# Single-residue changes in a nanobody designed against a bacterial DUF2750 domain-containing protein

The target was a bacterial DUF2750 domain-containing protein: MSDPLDNIAQFTPEQRLSYLVKECILNKQVWILTDQDGCVMLNTEDEDCTPVWPNEDFAKAWATGDWSECEPKAIDLKTWHSRWTQGLEDDDVAIAVFPSENEEGLVISAQEFDFELKTKARK

The starting binder was a nanobody, numbered sequentially along its chain: EVQLVESGGGLVQAGGSLRLSCAASGFTFSRFRMDWYRQAPGKQRVVVASIFGDGFIKYSNSVKGRFTISRDNAKNTVYLQMNSLKPEDTAVYYCAAVRFNLDDPSRIYYWGQGTQVTVSS

All structures and binding outcomes were computed predictions, not laboratory measurements.

## Design 1: Position 31

The predicted effect of changing R to K at position 31, in CDR1, was a loss of binding. R31 had formed a salt bridge with target D35, hydrogen-bonded to the D66 backbone and rested against W67. Lysine kept the charge but yielded no reliable pose, suggesting that charge alone was insufficient.

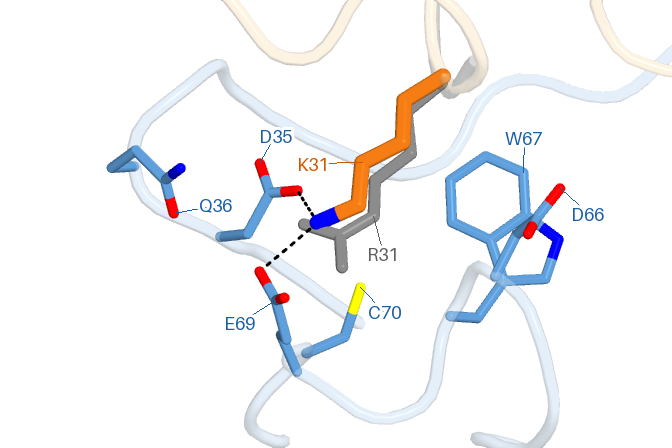
R (gray) to K (orange) at position 31, with target residues including D35, D66 and W67 in blue. The close-ups each come from a single predicted structure, whose polar contacts are dashed; the text counts only contacts that most of the models share.

## Design 2: Position 99

With R to A at position 99, in CDR3, the binder was predicted to fall far short of the current lead. R99 had paired with target D35, touched D37 and hydrogen-bonded to the G38 and C39 backbone. Alanine's methyl group cannot supply those polar interactions, and the complex could not be modelled with confidence.

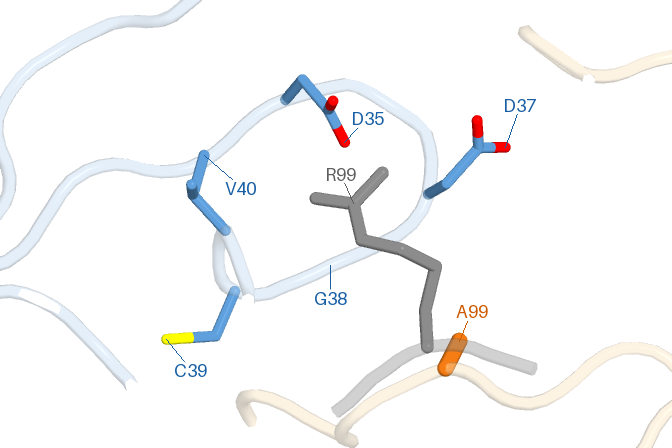
R to A at position 99, with target D35, D37, G38 and C39.

## Design 3: Position 99

Comparing R to L at position 99 with the current lead gave the lead the predicted binding advantage. Leucine offered more bulk than alanine, but no charge for target D35 or side-chain donors for the nearby backbone. The binder's placement was again uncertain.

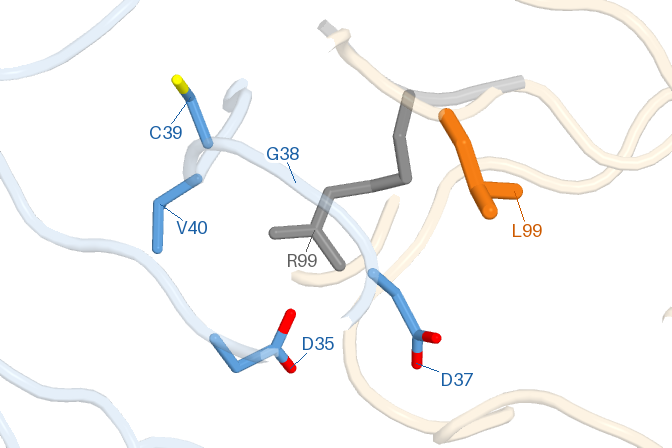
R to L at position 99, beside target D35, G38 and C39.

## Design 4: Position 30

As for S to R at position 30, in CDR1, predicted binding ended up about the same, and the change was not kept. S30 had only grazed target D66, whereas arginine lay against it and formed salt bridges with D66 and E69. The cost of desolvating and ordering a flexible side chain may have offset these additions.

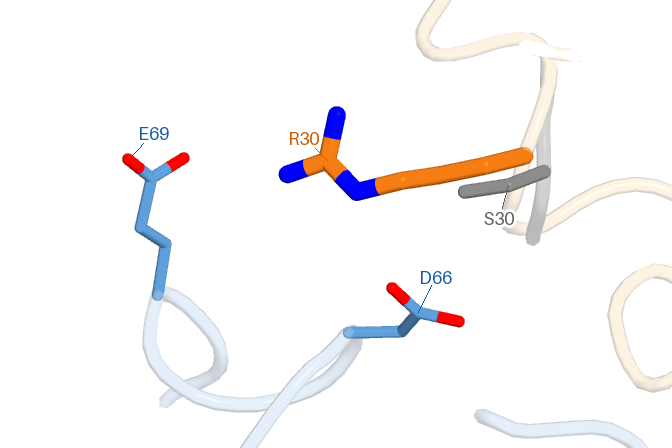
S to R at position 30, with target D66 and E69.

## Design 5: Position 31

The prediction for R to I at position 31 was a large loss of binding. No dependable pose emerged. Isoleucine lacks the charge that had paired with target D35, which may explain why it cost more than lysine had.

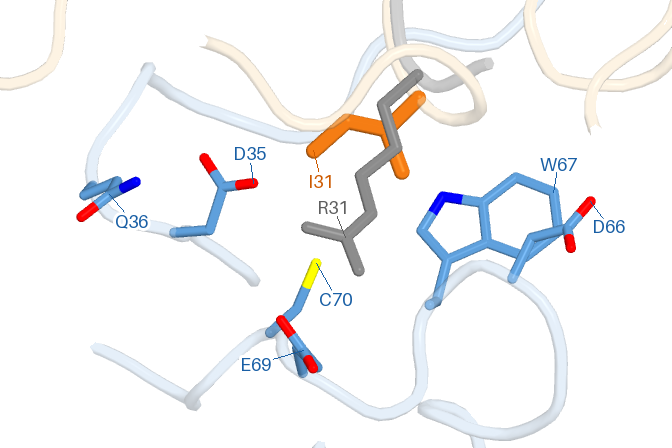
R to I at position 31, near target D35, D66 and W67.

## Design 6: Position 100

Carrying F to M at position 100, in CDR3, the binder was predicted to outperform the current lead by a wide margin, and replaced it. Methionine preserved the backbone hydrogen bond with target C39 and the packing against C39 and V93, while exchanging W84 and L88 for M41.

Elsewhere, binder R33 reached target M41, binder P105 met target L88, and the binder's D103 backbone bonded to target R83, although binder F52 left target D48. A slimmer, flexible hydrophobic side chain probably let the surrounding loops settle more closely.

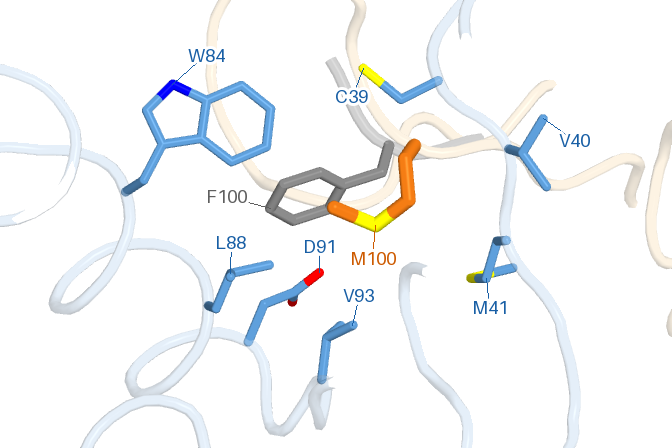
F to M at position 100, among target C39, M41, W84, L88 and V93.

## Design 7: Position 99

Set against the current lead, which now carried M100, R to M at position 99 was at a large predicted disadvantage. The pose was unresolved. Methionine approaches arginine's length, so together with alanine and leucine it pointed to a need for the guanidinium group that engaged target D35, G38 and C39.

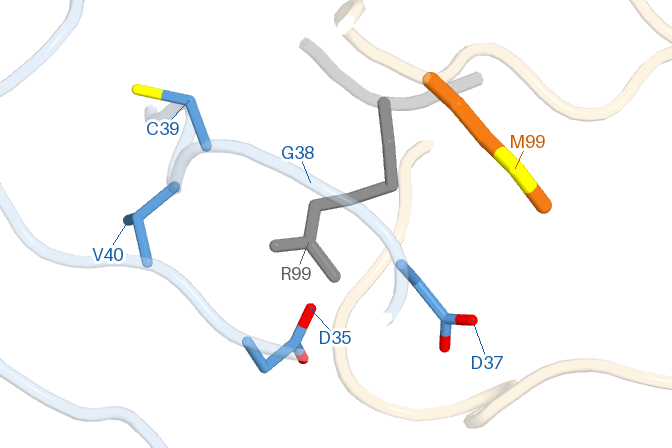
R to M at position 99, with target D35, G38 and C39.

## Design 8: Position 58

After K to R at position 58, in CDR2, the binder was predicted to bind better and became the current lead. Lysine had made only glancing contact with target N43, D46 and D48. Arginine formed a salt bridge with D48 and a hydrogen bond to the T44 backbone, plausibly because its broad charged tip can engage several partners at once. Nearby, binder F56 shifted from target D46 to T44 and E45.

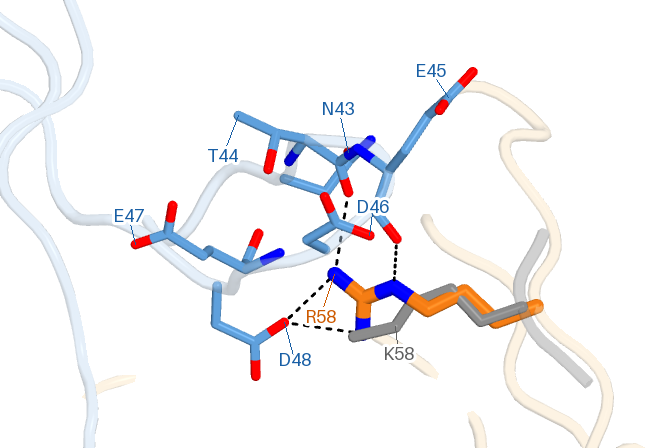
K to R at position 58, alongside target N43, T44 and D48.

## Design 9: Position 107

The computed verdict on R to K at position 107, in CDR3, was essentially unchanged binding, so arginine stayed. Lysine retained the salt bridge with target D48, the backbone-mediated hydrogen bonds with D91 and the packing against M41 and V93. It gave up the salt bridge with D91, which therefore appeared dispensable.

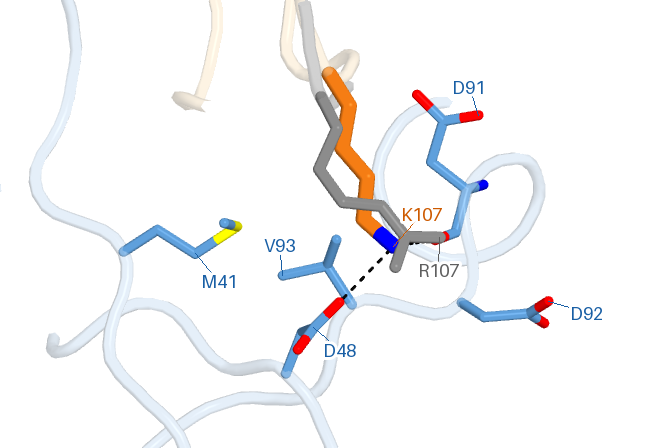
R to K at position 107, with target M41, D48, D91 and V93.

## Design 10: Position 33

With R to E at position 33, in CDR1, the binder was predicted to underperform the current lead severely. R33 had lain against target M41 and paired with D48. Glutamate instead placed a negative charge near D48, probably turning attraction into repulsion. The backbone hydrogen bond between binder P105 and target L88 also disappeared.

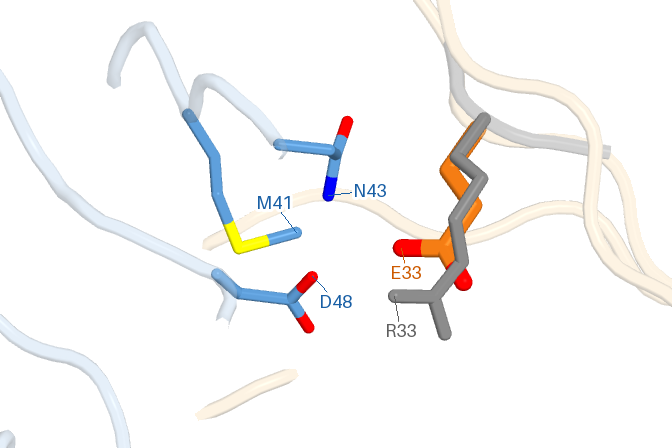
R to E at position 33, near target M41, N43 and D48.

## Design 11: Position 56

Between F to S at position 56, in CDR2, and the current lead, the predicted advantage went to the variant, which was carried forward. Phenylalanine had covered target N43, T44 and E45, whereas serine touched only N43 but hydrogen-bonded to it. Binder R58 exchanged its bond to the target's T44 backbone for one to N43 and gained contact with E47. A small hydroxyl side chain seemed to suit this polar, acidic stretch better than an aromatic ring.

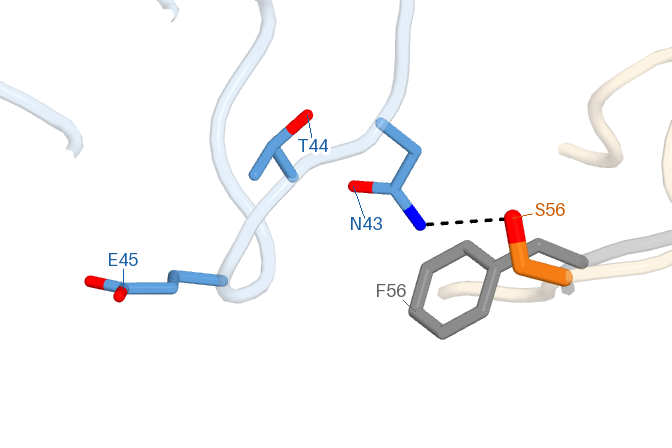
F to S at position 56, with target N43, T44 and E45.

## Design 12: Position 103

As for D to F at position 103, in CDR3, the binder was expected to bind about as well as before, and aspartate was retained. D103 had bonded to target R83 through its own backbone, while phenylalanine found no lasting contact. Neither side chain appeared to contribute much.

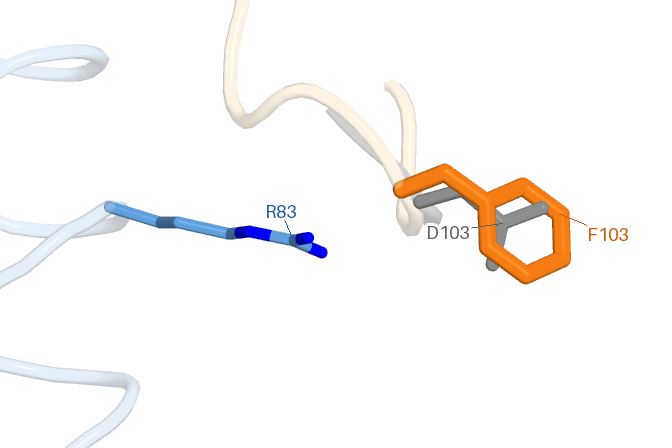
D to F at position 103, with target R83.

## Design 13: Position 30

The prediction for S to R at position 30, repeated on the current lead, was again no real change in binding. Serine by now rested against target D66. Arginine added salt bridges with D66 and E69, and binder T28 gained a hydrogen bond to target D37. These extra contacts did not explain the neutral result, and serine stayed.

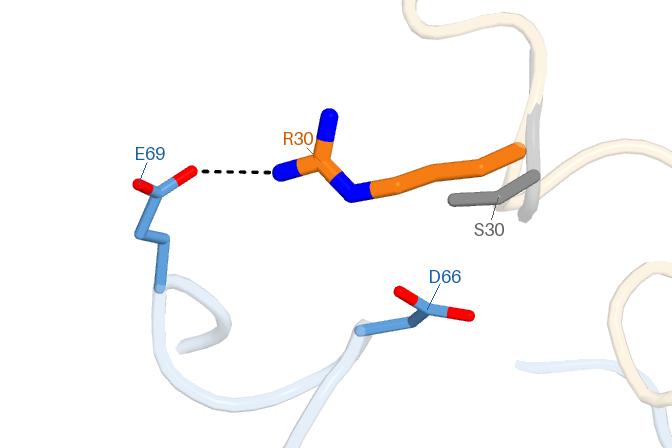
S to R at position 30, beside target D66 and E69.

## Design 14: Position 100

Bearing M to N at position 100, the binder was predicted to perform far below the current lead. It could not be placed reliably on the target. A short, polar amide was presumably a poor substitute for methionine against the target's hydrophobic C39, M41 and V93.

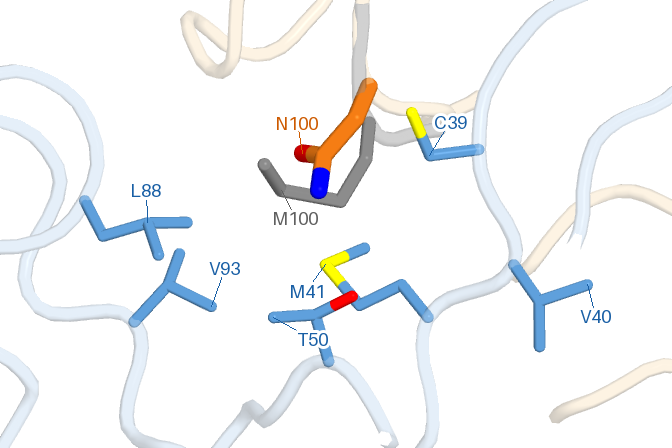
M to N at position 100, among target C39, M41 and V93.

## Design 15: Position 100

Comparing M to R at position 100 with the current lead strongly favored the lead in predicted binding. Arginine kept methionine's contacts, reached target L88 and added a salt bridge with D91. Burying a charge among hydrophobic residues may have outweighed those gains. Binder R33, R58 and R99 also lost interactions with target M41, N43 and D37, respectively.

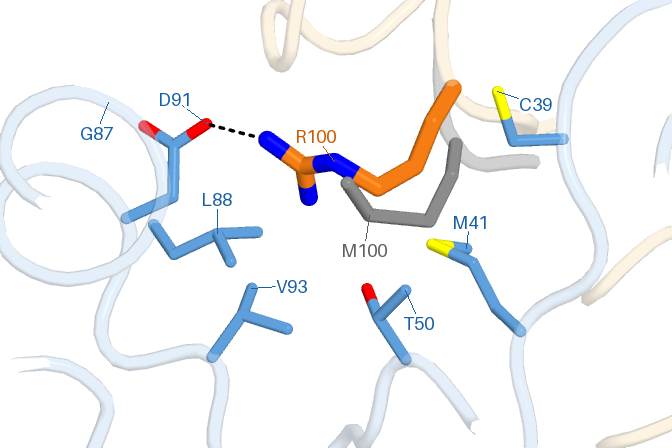
M to R at position 100, with target C39, M41, L88, D91 and V93.

## Design 16: Position 33

After R to G at position 33, predicted binding ended up much worse. Glycine lost the contacts with target M41 and D48, and binder S56 and R58 no longer hydrogen-bonded to target N43. Since glycine introduced no repulsion, arginine's own interactions appeared important, though added backbone flexibility could have contributed.

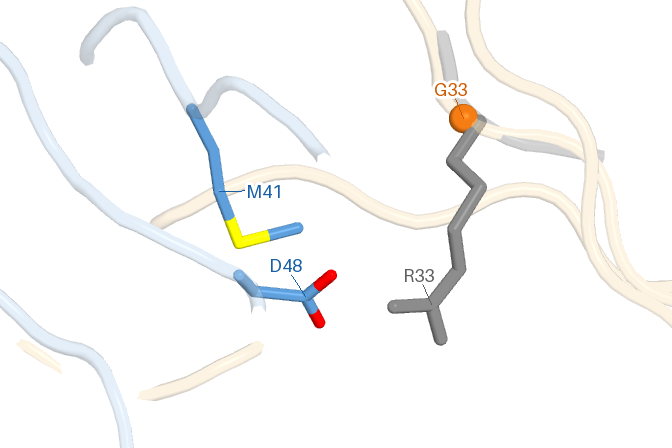
R to G at position 33, near target M41 and D48.

## Design 17: Position 31

The computed effect of R to K at position 31, retested on the current lead, was a loss of binding. This time a pose was available: lysine paired with target D35 and E69 and still touched W67, but lacked arginine's hydrogen bond to the D66 backbone and its contact with C70. Arginine's shape and hydrogen bonding thus seemed to matter beyond its charge.

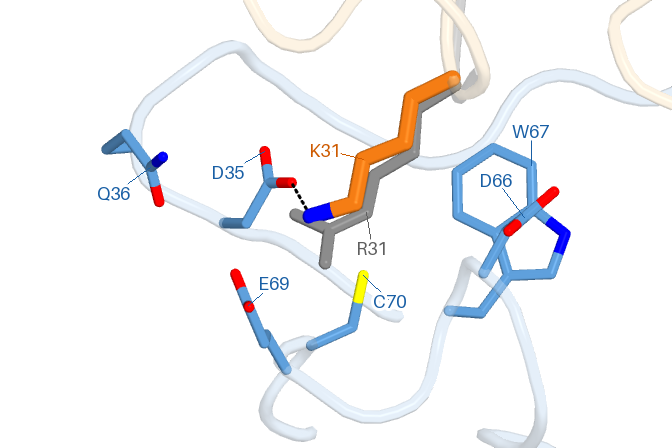
R to K at position 31, with target D35, D66, W67, E69 and C70.

## The best design and what the predictions favored

The best design overall was design 11: EVQLVESGGGLVQAGGSLRLSCAASGFTFSRFRMDWYRQAPGKQRVVVASIFGDGSIRYSNSVKGRFTISRDNAKNTVYLQMNSLKPEDTAVYYCAAVRMNLDDPSRIYYWGQGTQVTVSS

It combined F to M at position 100, K to R at position 58 and F to S at position 56. Its interface was modelled with confidence, and it was predicted to bind far better than the starting nanobody.

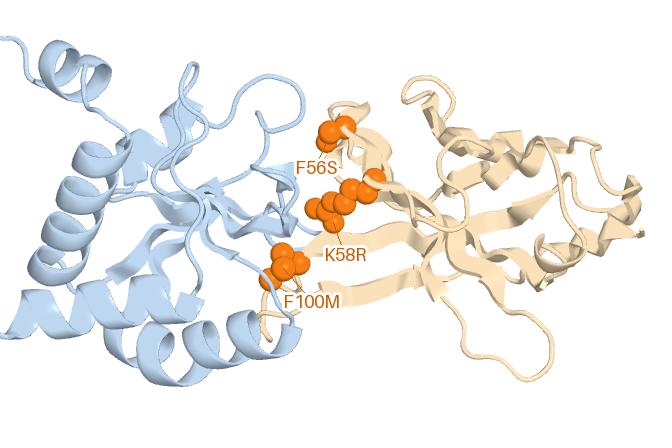
The final complex, with the target in pale blue, the binder in pale orange and the changed side chains as orange spheres.

The predictions favored arginines directed at the target's acidic residues: binder R31 and R99 at target D35 and nearby backbone groups, and binder R33 and R58 at target D48. Binder position 107 accepted either arginine or lysine. Position 100 did best with flexible, hydrophobic methionine against target C39, M41 and V93, and position 56 with small, polar serine beside target N43. Binder F32, F52, L102 and P105 supplied further packing but were never varied.

The predictions argued against replacing arginine at binder positions 31, 33 or 99, placing an acidic side chain beside target D48, or putting a polar or charged residue at binder position 100. Extra salt bridges from position 30 and an aromatic ring at position 103 brought no predicted benefit.